# Side-chain changes in a minibinder against an ArsR/SmtB family regulator

The target is a bacterial transcription factor of the ArsR/SmtB family of metalloregulators. The site on it combines a helical surface with neighboring strands and the loop between them, and offers a mix of nonpolar, polar and charged side chains.

Target sequence: MSTVTKTRPPAADATAGTDETGDDTAAIAKALGHPARIQIVRLLLEKQSCFGCDMVDEVKLAQSTVSEHLRILKSAGIITGEIERPRVCYSLNAASLVPLAALLNAVFDKDSRGELSGSICCPPSNADPAQP

The binder is a helical protein of 90 residues that faces this site with helices 1 and 3.

Starting binder sequence: SMSLKEFDEKFEYLEQKLQAKDEAGLKLSDYDELEKLKKQAIKAHDKLVKAYPNDPDGHNLIFSYDFMIDEFDDALDRLREKRRRLKANN

Predicted structure:
Amino acid sequence: MSTVTKTRPPAADATAGTDETGDDTAAIAKALGHPARIQIVRLLLEKQSCFGCDMVDEVKLAQSTVSEHLRILKSAGIITGEIERPRVCYSLNAASLVPLAALLNAVFDKDSRGELSGSICCPPSNADPAQP
Amino acid sequence: SMSLKEFDEKFEYLEQKLQAKDEAGLKLSDYDELEKLKKQAIKAHDKLVKAYPNDPDGHNLIFSYDFMIDEFDDALDRLREKRRRLKANN
Repeated sequence: MSTVTKTRPPAADATAGTDETGDDTAAIAKALGHPARIQIVRLLLEKQSCFGCDMVDEVKLAQSTVSEHLRILKSAGIITGEIERPRVCYSLNAASLVPLAALLNAVFDKDSRGELSGSICCPPSNADPAQP
Repeated sequence: SMSLKEFDEKFEYLEQKLQAKDEAGLKLSDYDELEKLKKQAIKAHDKLVKAYPNDPDGHNLIFSYDFMIDEFDDALDRLREKRRRLKANN
């Protein structure tokens, strides 16, 4: 009965820490670049949300290791945490993945048109193609 | 030595202090206080790990302290970025 959910807003301004280069894609890819972090993302896809302590049981890693992986994912904006004392509940932030998805989709779209390779290595850009 | 209830009360105190700073809008003058509070959180976390290494309720609270310490780091990083932007505008 005393478990009032204390929701700390997502770090909506956390994007300021990475991206004067304009490449959220690289930060997202780097944060996903570990098997345990992929496993955590898959778990959250399955369960929609999960307490950090329950993830420890599921991924079979030391608690401090899981905490560090969650910190990395949260810093990149891929997951959010909500304090539900004495626990923290995590869930995916799908919006954060859009830049990476856009890159991957661009690759797949070009492949579907047979356009991933040309006859000239590194062809010059002598005209600004309006589109690919 | 502190009980789990006392660790939970310390967590609430530290979390409330951080939340109050966030709600007021973080200022560069908050940096030293936030660092001090973060150090208190780390000290409590380390004591909690030693006192209750195998207690399930202790594990829940250890995880919550880890999360809060990360939130202190995020706040400190935002202040470092604010300072960097002010420097770049000169």

Each candidate is built on the parent, the best design up to that point, and compared with it. All structures and outcomes come from prediction, and none is measured in a lab.

## E15V

Predicted affinity is about the same, and the parent stays. In helix 1, binder E15 rests against target I83, whereas valine only grazes I83 and target V4. Elsewhere, binder L18 meets V4 and binder H59 gains a hydrogen bond to target Q63, while target R8 loses its salt bridge to binder D22 and its packing against binder E71. These gains and losses may cancel.

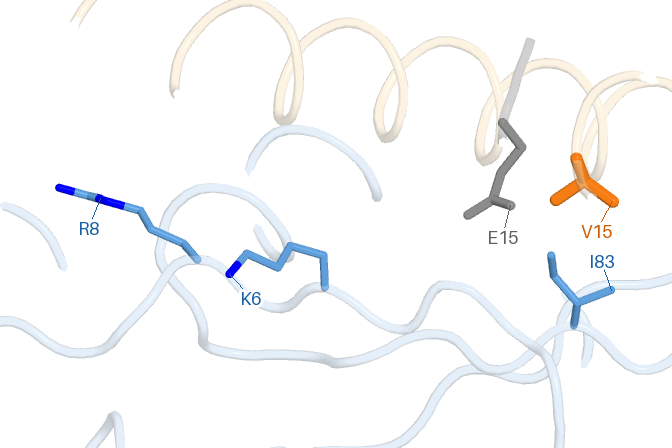
E15V beside target K6, R8 and I83, with the old side chain in gray, the new one in orange and target residues in blue. Dashes in these pictures mark polar contacts in a single prediction; the text counts only contacts that most of the models share.

## F11E

The calculation disfavors this change, so it is dropped. Binder F11, in helix 1, lies against target I83 and R85. With glutamate there, the model cannot place the binder reliably. An acid could in principle pair with R85, but it is probably a poor substitute for a nonpolar ring covering isoleucine and the arginine side chain.

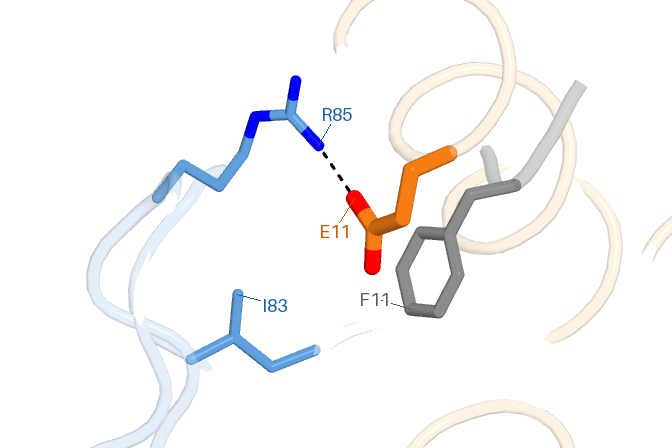
F11E with target I83 and R85.

## F67Y

The calculation has no real preference, and phenylalanine stays. Binder F67, in helix 3, sits among target K74, G81, I83, V88 and Y90, a largely nonpolar patch formed mostly by the strands. Tyrosine keeps those contacts and adds a hydrogen bond to the G81 backbone. The shared ring seems to do the work, and the new bond may only repay the cost of taking a hydroxyl out of water.

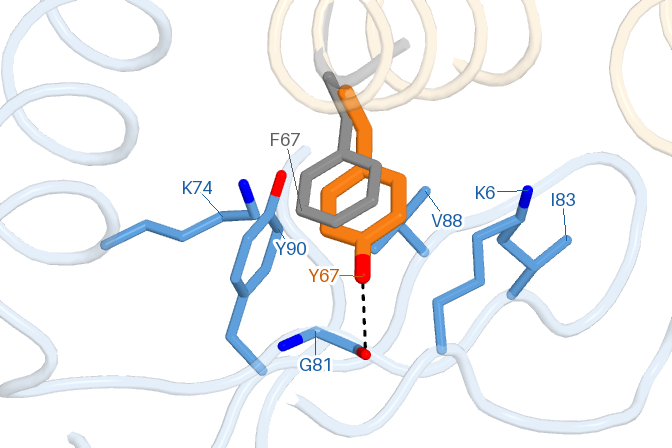
F67Y among target K74, G81, I83, V88 and Y90.

## Q16S

Predicted affinity is essentially unchanged, and the change is not kept. Neither glutamine nor serine at this helix 1 position holds a steady contact with the target. Exchanging polar side chains outside the interface would be expected to matter little.

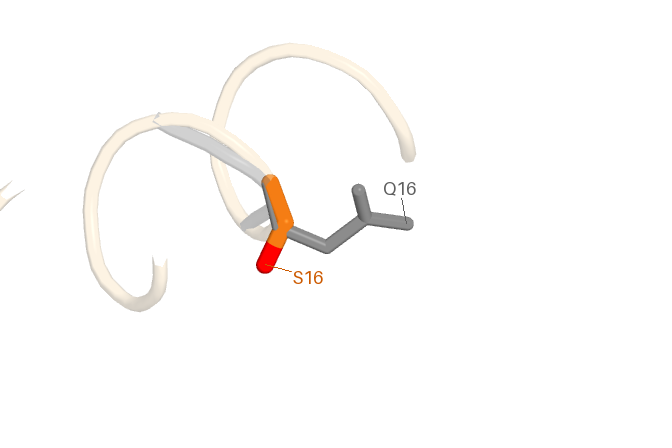
Q16S with the old binder laid onto the new pose and no target residue near enough to draw.

## D66P

This candidate comes out level with the parent, which stays. Binder D66, in helix 3, touches target S67 and hydrogen-bonds to it, while proline only brushes it. The binder also shifts, and its D22 and E71 lose their contacts with target R8. Neither the S67 bond nor the R8 contacts appear essential here. Proline usually strains a helix, and the contacts do not explain why it is tolerated.

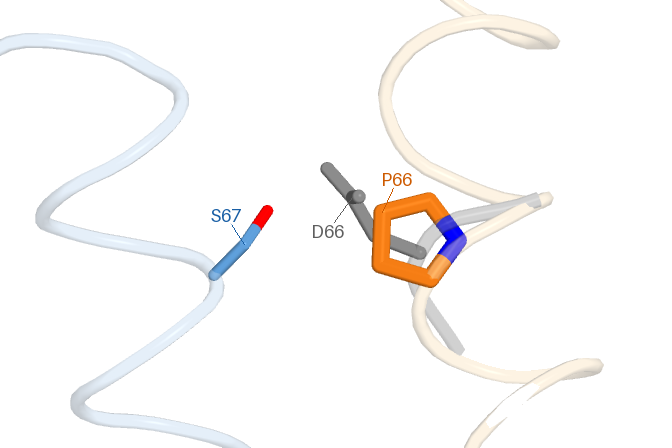
D66P next to target S67.

## E71A

Predicted affinity is lower, so glutamate is retained. From helix 3, binder E71 forms salt bridges with target R8 and K74 and also leans on R8. The alanine candidate has no dependable pose. Since the R8 contacts disappear without penalty in D66P, losing the charge partner for K74 is the likelier cause.

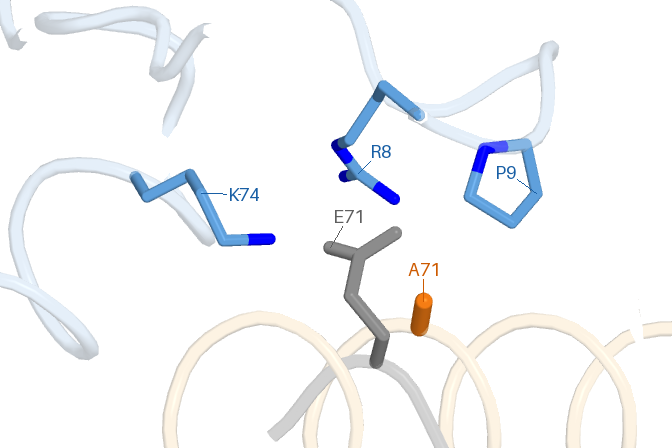
E71A with target R8, P9 and K74.

## P56Y and L61I

The calculation favors this pair, and the candidate becomes the parent. Binder P56, at the start of helix 3, has no lasting target contact. Tyrosine reaches target C53 and hydrogen-bonds to target D54. Further along the helix, binder L61 sits against target P86, which isoleucine only skims, and binder N60 also loses contact with P86.

The tyrosine plausibly helps by extending the interface with a side chain that can both pack and hydrogen-bond. The changes arrive together, however, so neither can take the credit alone.

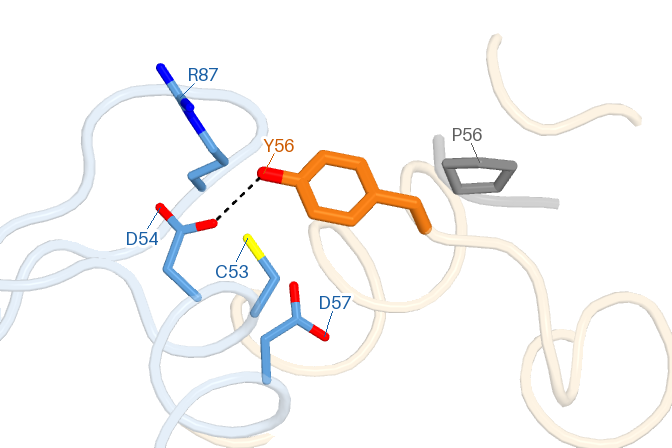
P56Y near target C53, D54, D57 and R87.

## E12D and D74P

Predicted affinity is much lower, and both changes are dropped. In the parent, binder E12 in helix 1 lies along target R85 and forms a salt bridge with it, while binder D74 in helix 3 pairs with target K74. The candidate cannot be placed with confidence. Aspartate may be too short to engage R85 as well, and proline removes a charge and may distort helix 3. Either or both could be responsible.

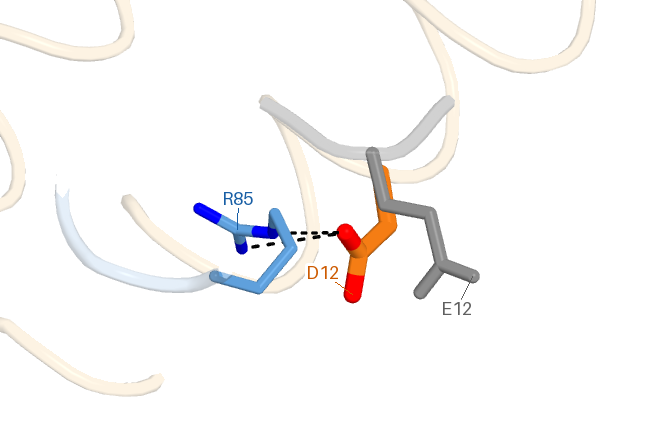
E12D beside target R85.

## I61F and F63Q

This pair of helix 3 changes is disfavored by the calculation and is not kept. Binder F63 covers the target's helical surface at G52, C53, V56, Q63, V66, S67 and L70. Glutamine keeps only G52 from that set and hydrogen-bonds to target Y90. Phenylalanine at binder position 61 restores packing against target P86, as does binder N60, but binder Y56 comes off target C53.

Replacing broad nonpolar coverage with a polar amide probably costs more than the loop contacts return, though the two changes are not separated.

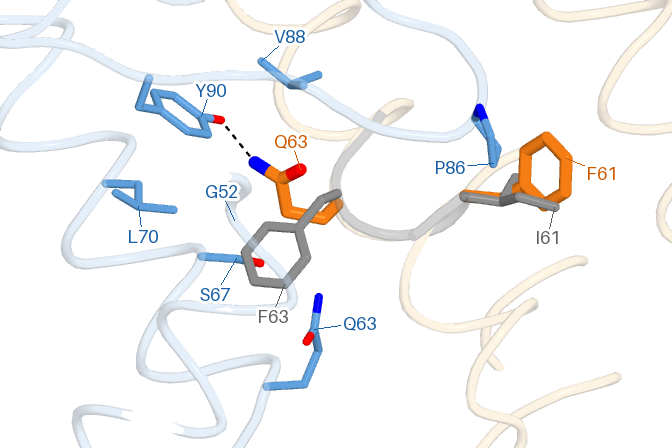
F63Q and I61F with target G52, Q63, S67, L70, P86, V88 and Y90.

## L28P and D70I

The calculation strongly disfavors this candidate, and the parent stands. Binder L28, in helix 2, has no steady target contact, while binder D70, in helix 3, forms a salt bridge with target K74. No reliable pose emerges after the changes. Isoleucine removes an acid facing that lysine, and proline could disturb the binder's own fold, so the damage may be at the interface, within the binder or both.

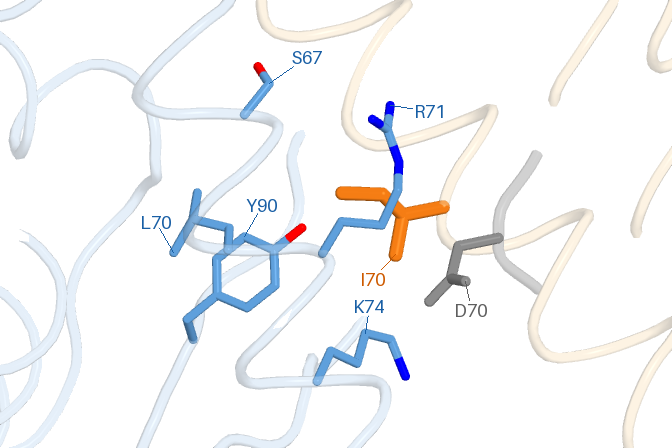
D70I among target S67, L70, R71, K74 and Y90.

## F63M and F67E

Predicted affinity falls sharply, and the pair is set aside. In the parent, binder F63 covers the target's helical patch, and binder F67 meets target K74, G81, I83 and V88. The candidate's placement is too uncertain to read new contacts. Methionine is still nonpolar, whereas glutamate brings a charge to a mostly nonpolar patch. That makes F67E the chemical suspect, although this candidate alone cannot establish it.

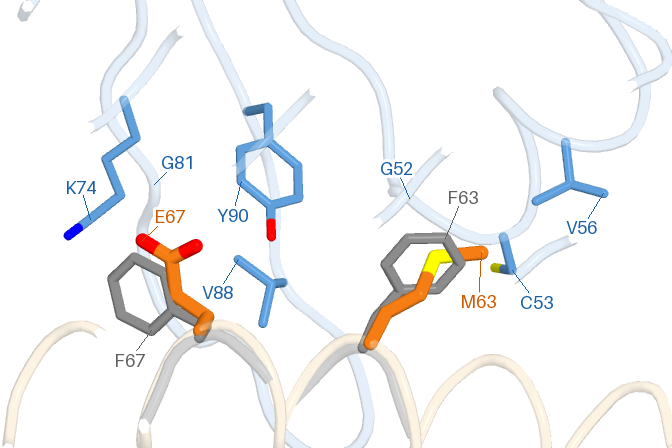
F63M and F67E laid onto the parent's pose, with target G52, C53, V56, K74, G81, V88 and Y90.

## F11Y

The change is strongly disfavored by the calculation, so F11 remains. Tyrosine adds only a hydroxyl to the ring that lies against target I83 and R85, yet the model no longer finds a trustworthy pose. The hydroxyl may lack room or a hydrogen-bond partner. Together with F11E, this suggests that the position tolerates polar groups poorly, though the contacts do not account for so large a drop.

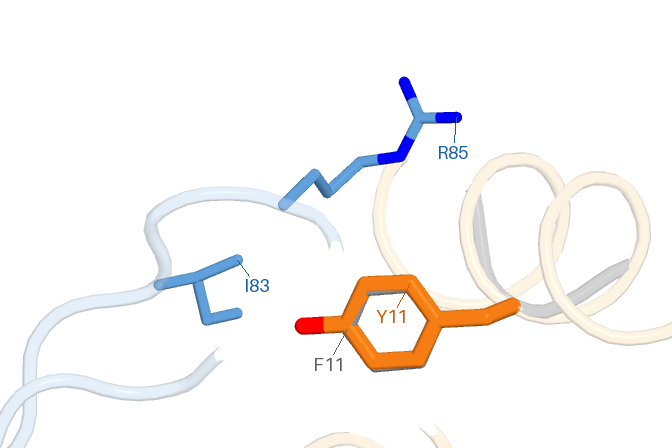
F11Y laid onto the parent's pose, beside target I83 and R85.

## F67L and E71D

Predicted affinity is lower, and neither change is carried forward. Leucine keeps the ring's contacts with target K74, G81, I83 and V88 and also touches Y90. Aspartate at binder position 71 loses the salt bridge to K74 and finds no other steady partner. Elsewhere, binder F11 loses target R85, binder E15 loses target I83, and binder F63 trades target C53 for V88 and Y90.

An acid that falls short of K74 would agree with the E71A result. The smaller leucine may also contribute by letting the surrounding packing rearrange.

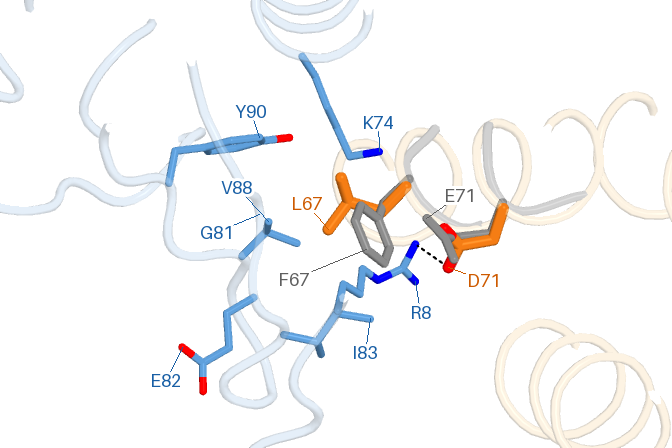
F67L and E71D with the old binder laid onto the new pose, near target R8, K74, G81, I83, V88 and Y90.

## D66L

The calculation disfavors this change by a wide margin, and aspartate stays. Binder D66 hydrogen-bonds to target S67, and the leucine candidate has no well-defined pose. Losing that bond is not a sufficient explanation, because proline loses it without penalty in the earlier parent. A bulky nonpolar side chain may instead crowd this polar part of the target in a way that compact proline does not.

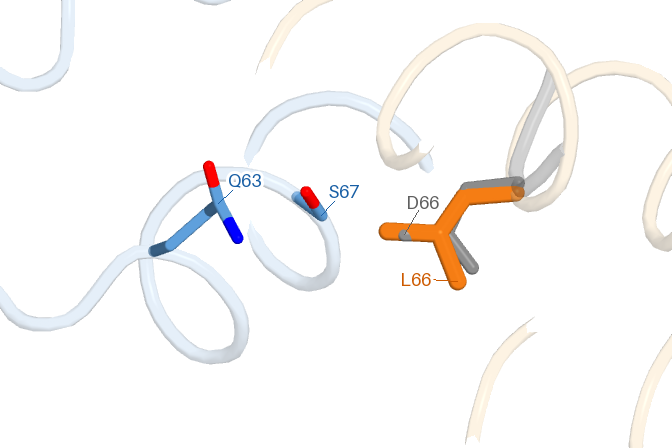
D66L near target Q63 and S67.

## S64V

This candidate has lower predicted affinity and is dropped. Binder S64, in helix 3, hydrogen-bonds to the backbone of target P86 in the loop. Valine has no hydroxyl and instead presses against target R87 and V88. The added packing apparently does not make up for a small polar group that satisfies the loop backbone.

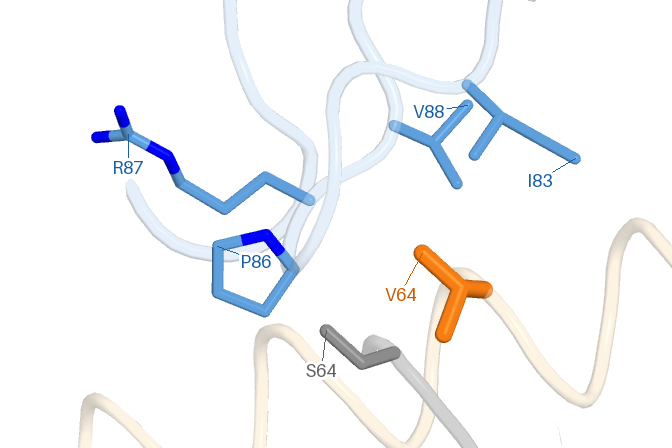
S64V with target I83, P86, R87 and V88.

## F67N

Predicted affinity is far lower, so phenylalanine is kept. Asparagine replaces the ring that contacts target K74, G81, I83 and V88, and the binder can no longer be positioned reliably. This single change suggests that the strand patch needs a large, mostly nonpolar side chain. That reading fits the tolerance of tyrosine, the contacts kept by leucine and the steep drop in the pair containing glutamate.

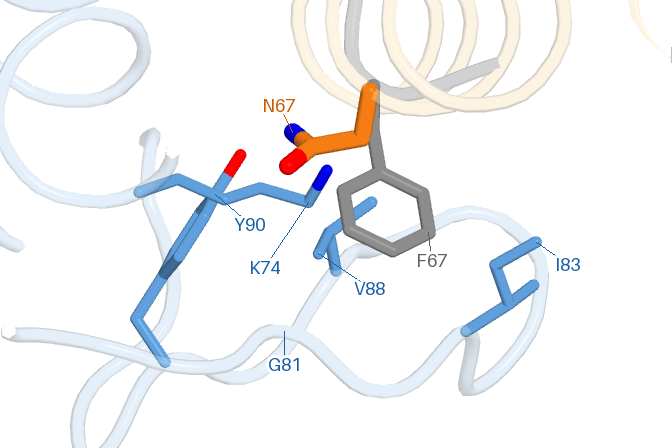
F67N laid onto the parent's pose, among target K74, G81, I83, V88 and Y90.

## F63M

The calculation strongly favors this change, and the candidate becomes the parent. Methionine keeps the contacts with target G52, C53, V56, Q63 and V66 but gives up S67 and L70, so the contacts alone do not explain the gain. A flexible nonpolar chain may fit the helical patch with less strain than a rigid ring, without the polarity of glutamine.

Because F63M is favored on its own in the same parent, the earlier loss with F63M and F67E points to the glutamate.

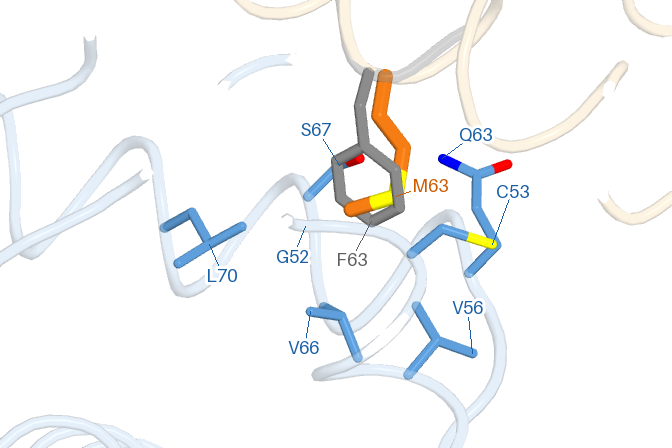
F63M against target G52, C53, V56, Q63, V66, S67 and L70.

## Y56E and I62G

Predicted affinity is much lower, and the parent is retained. Binder Y56 touches target C53 and hydrogen-bonds to D54, while binder I62 rests on target Q63. Neither replacement holds a target contact. Binder M63 also loses target V66, and binder D66 loses a hydrogen bond to target Q63.

Glutamate may be repelled by target D54 and D57, while glycine removes packing and could loosen helix 3. The share due to each is unknown.

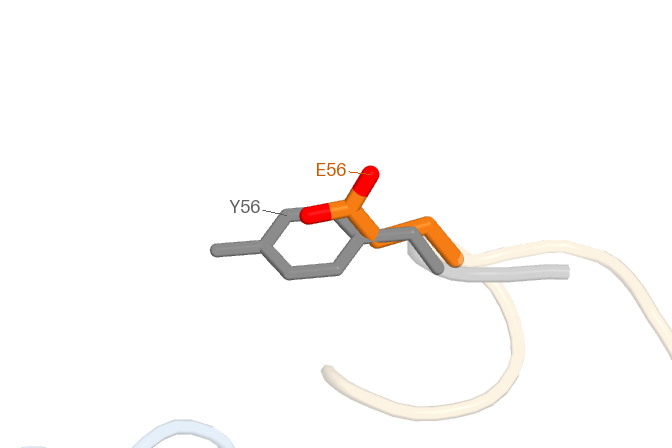
Y56E with the old binder laid onto the new pose and no target residue near enough to draw.

## The resulting design

The best design in the series carries P56Y, L61I and F63M. Its predicted affinity is much higher than that of the starting binder, and its interface is modelled with confidence.

Final binder sequence: SMSLKEFDEKFEYLEQKLQAKDEAGLKLSDYDELEKLKKQAIKAHDKLVKAYPNDYDGHNIIMSYDFMIDEFDDALDRLREKRRRLKANN

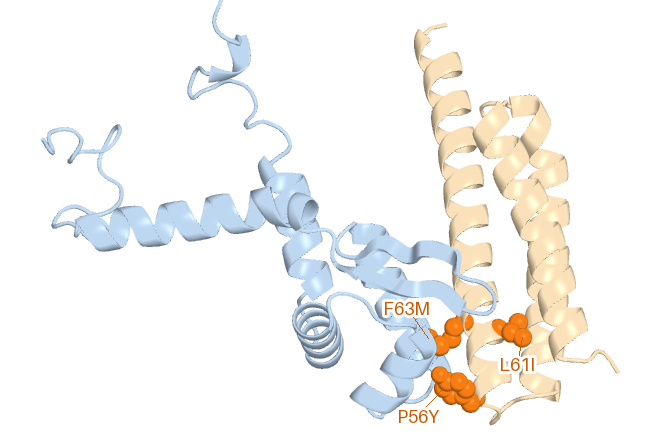
The whole final complex, with the target in pale blue, the binder in pale orange and side chains that differ from the start as orange spheres.

## What this target wants from a binder

The predictions favor a nonpolar center carried by binder helix 3 and supported by helix 1. Methionine is preferred at binder position 63, against the target's helical patch around C53, V56 and V66. Phenylalanine or tyrosine suits position 67, over the target's strands, and phenylalanine suits position 11, against target I83 and R85.

Around that center, the favored design matches the target's charges and hydrogen-bonding groups. Binder D70, E71 and D74 pair with target K74, and binder D8 and E12 pair with target R85. Among these acids, only E71 is tested alone. Serine at binder position 64 bonds to the target's loop backbone. Binder Y56 reaches target C53 and D54, and binder I62 covers target Q63, although the evidence for both comes from paired changes. Binder positions 15 and 16 are indifferent to the substitutions tried.

The predictions argue against polar groups at binder position 11, even an added hydroxyl, and against small polar or acidic side chains at 67. They also disfavor valine at 64, leucine at 66 and removal of the acid at 71. Less directly, paired changes caution against glutamine at 63, shortening or removing the acids that face target K74 and R85, and stripping away the packing at binder positions 56 and 62.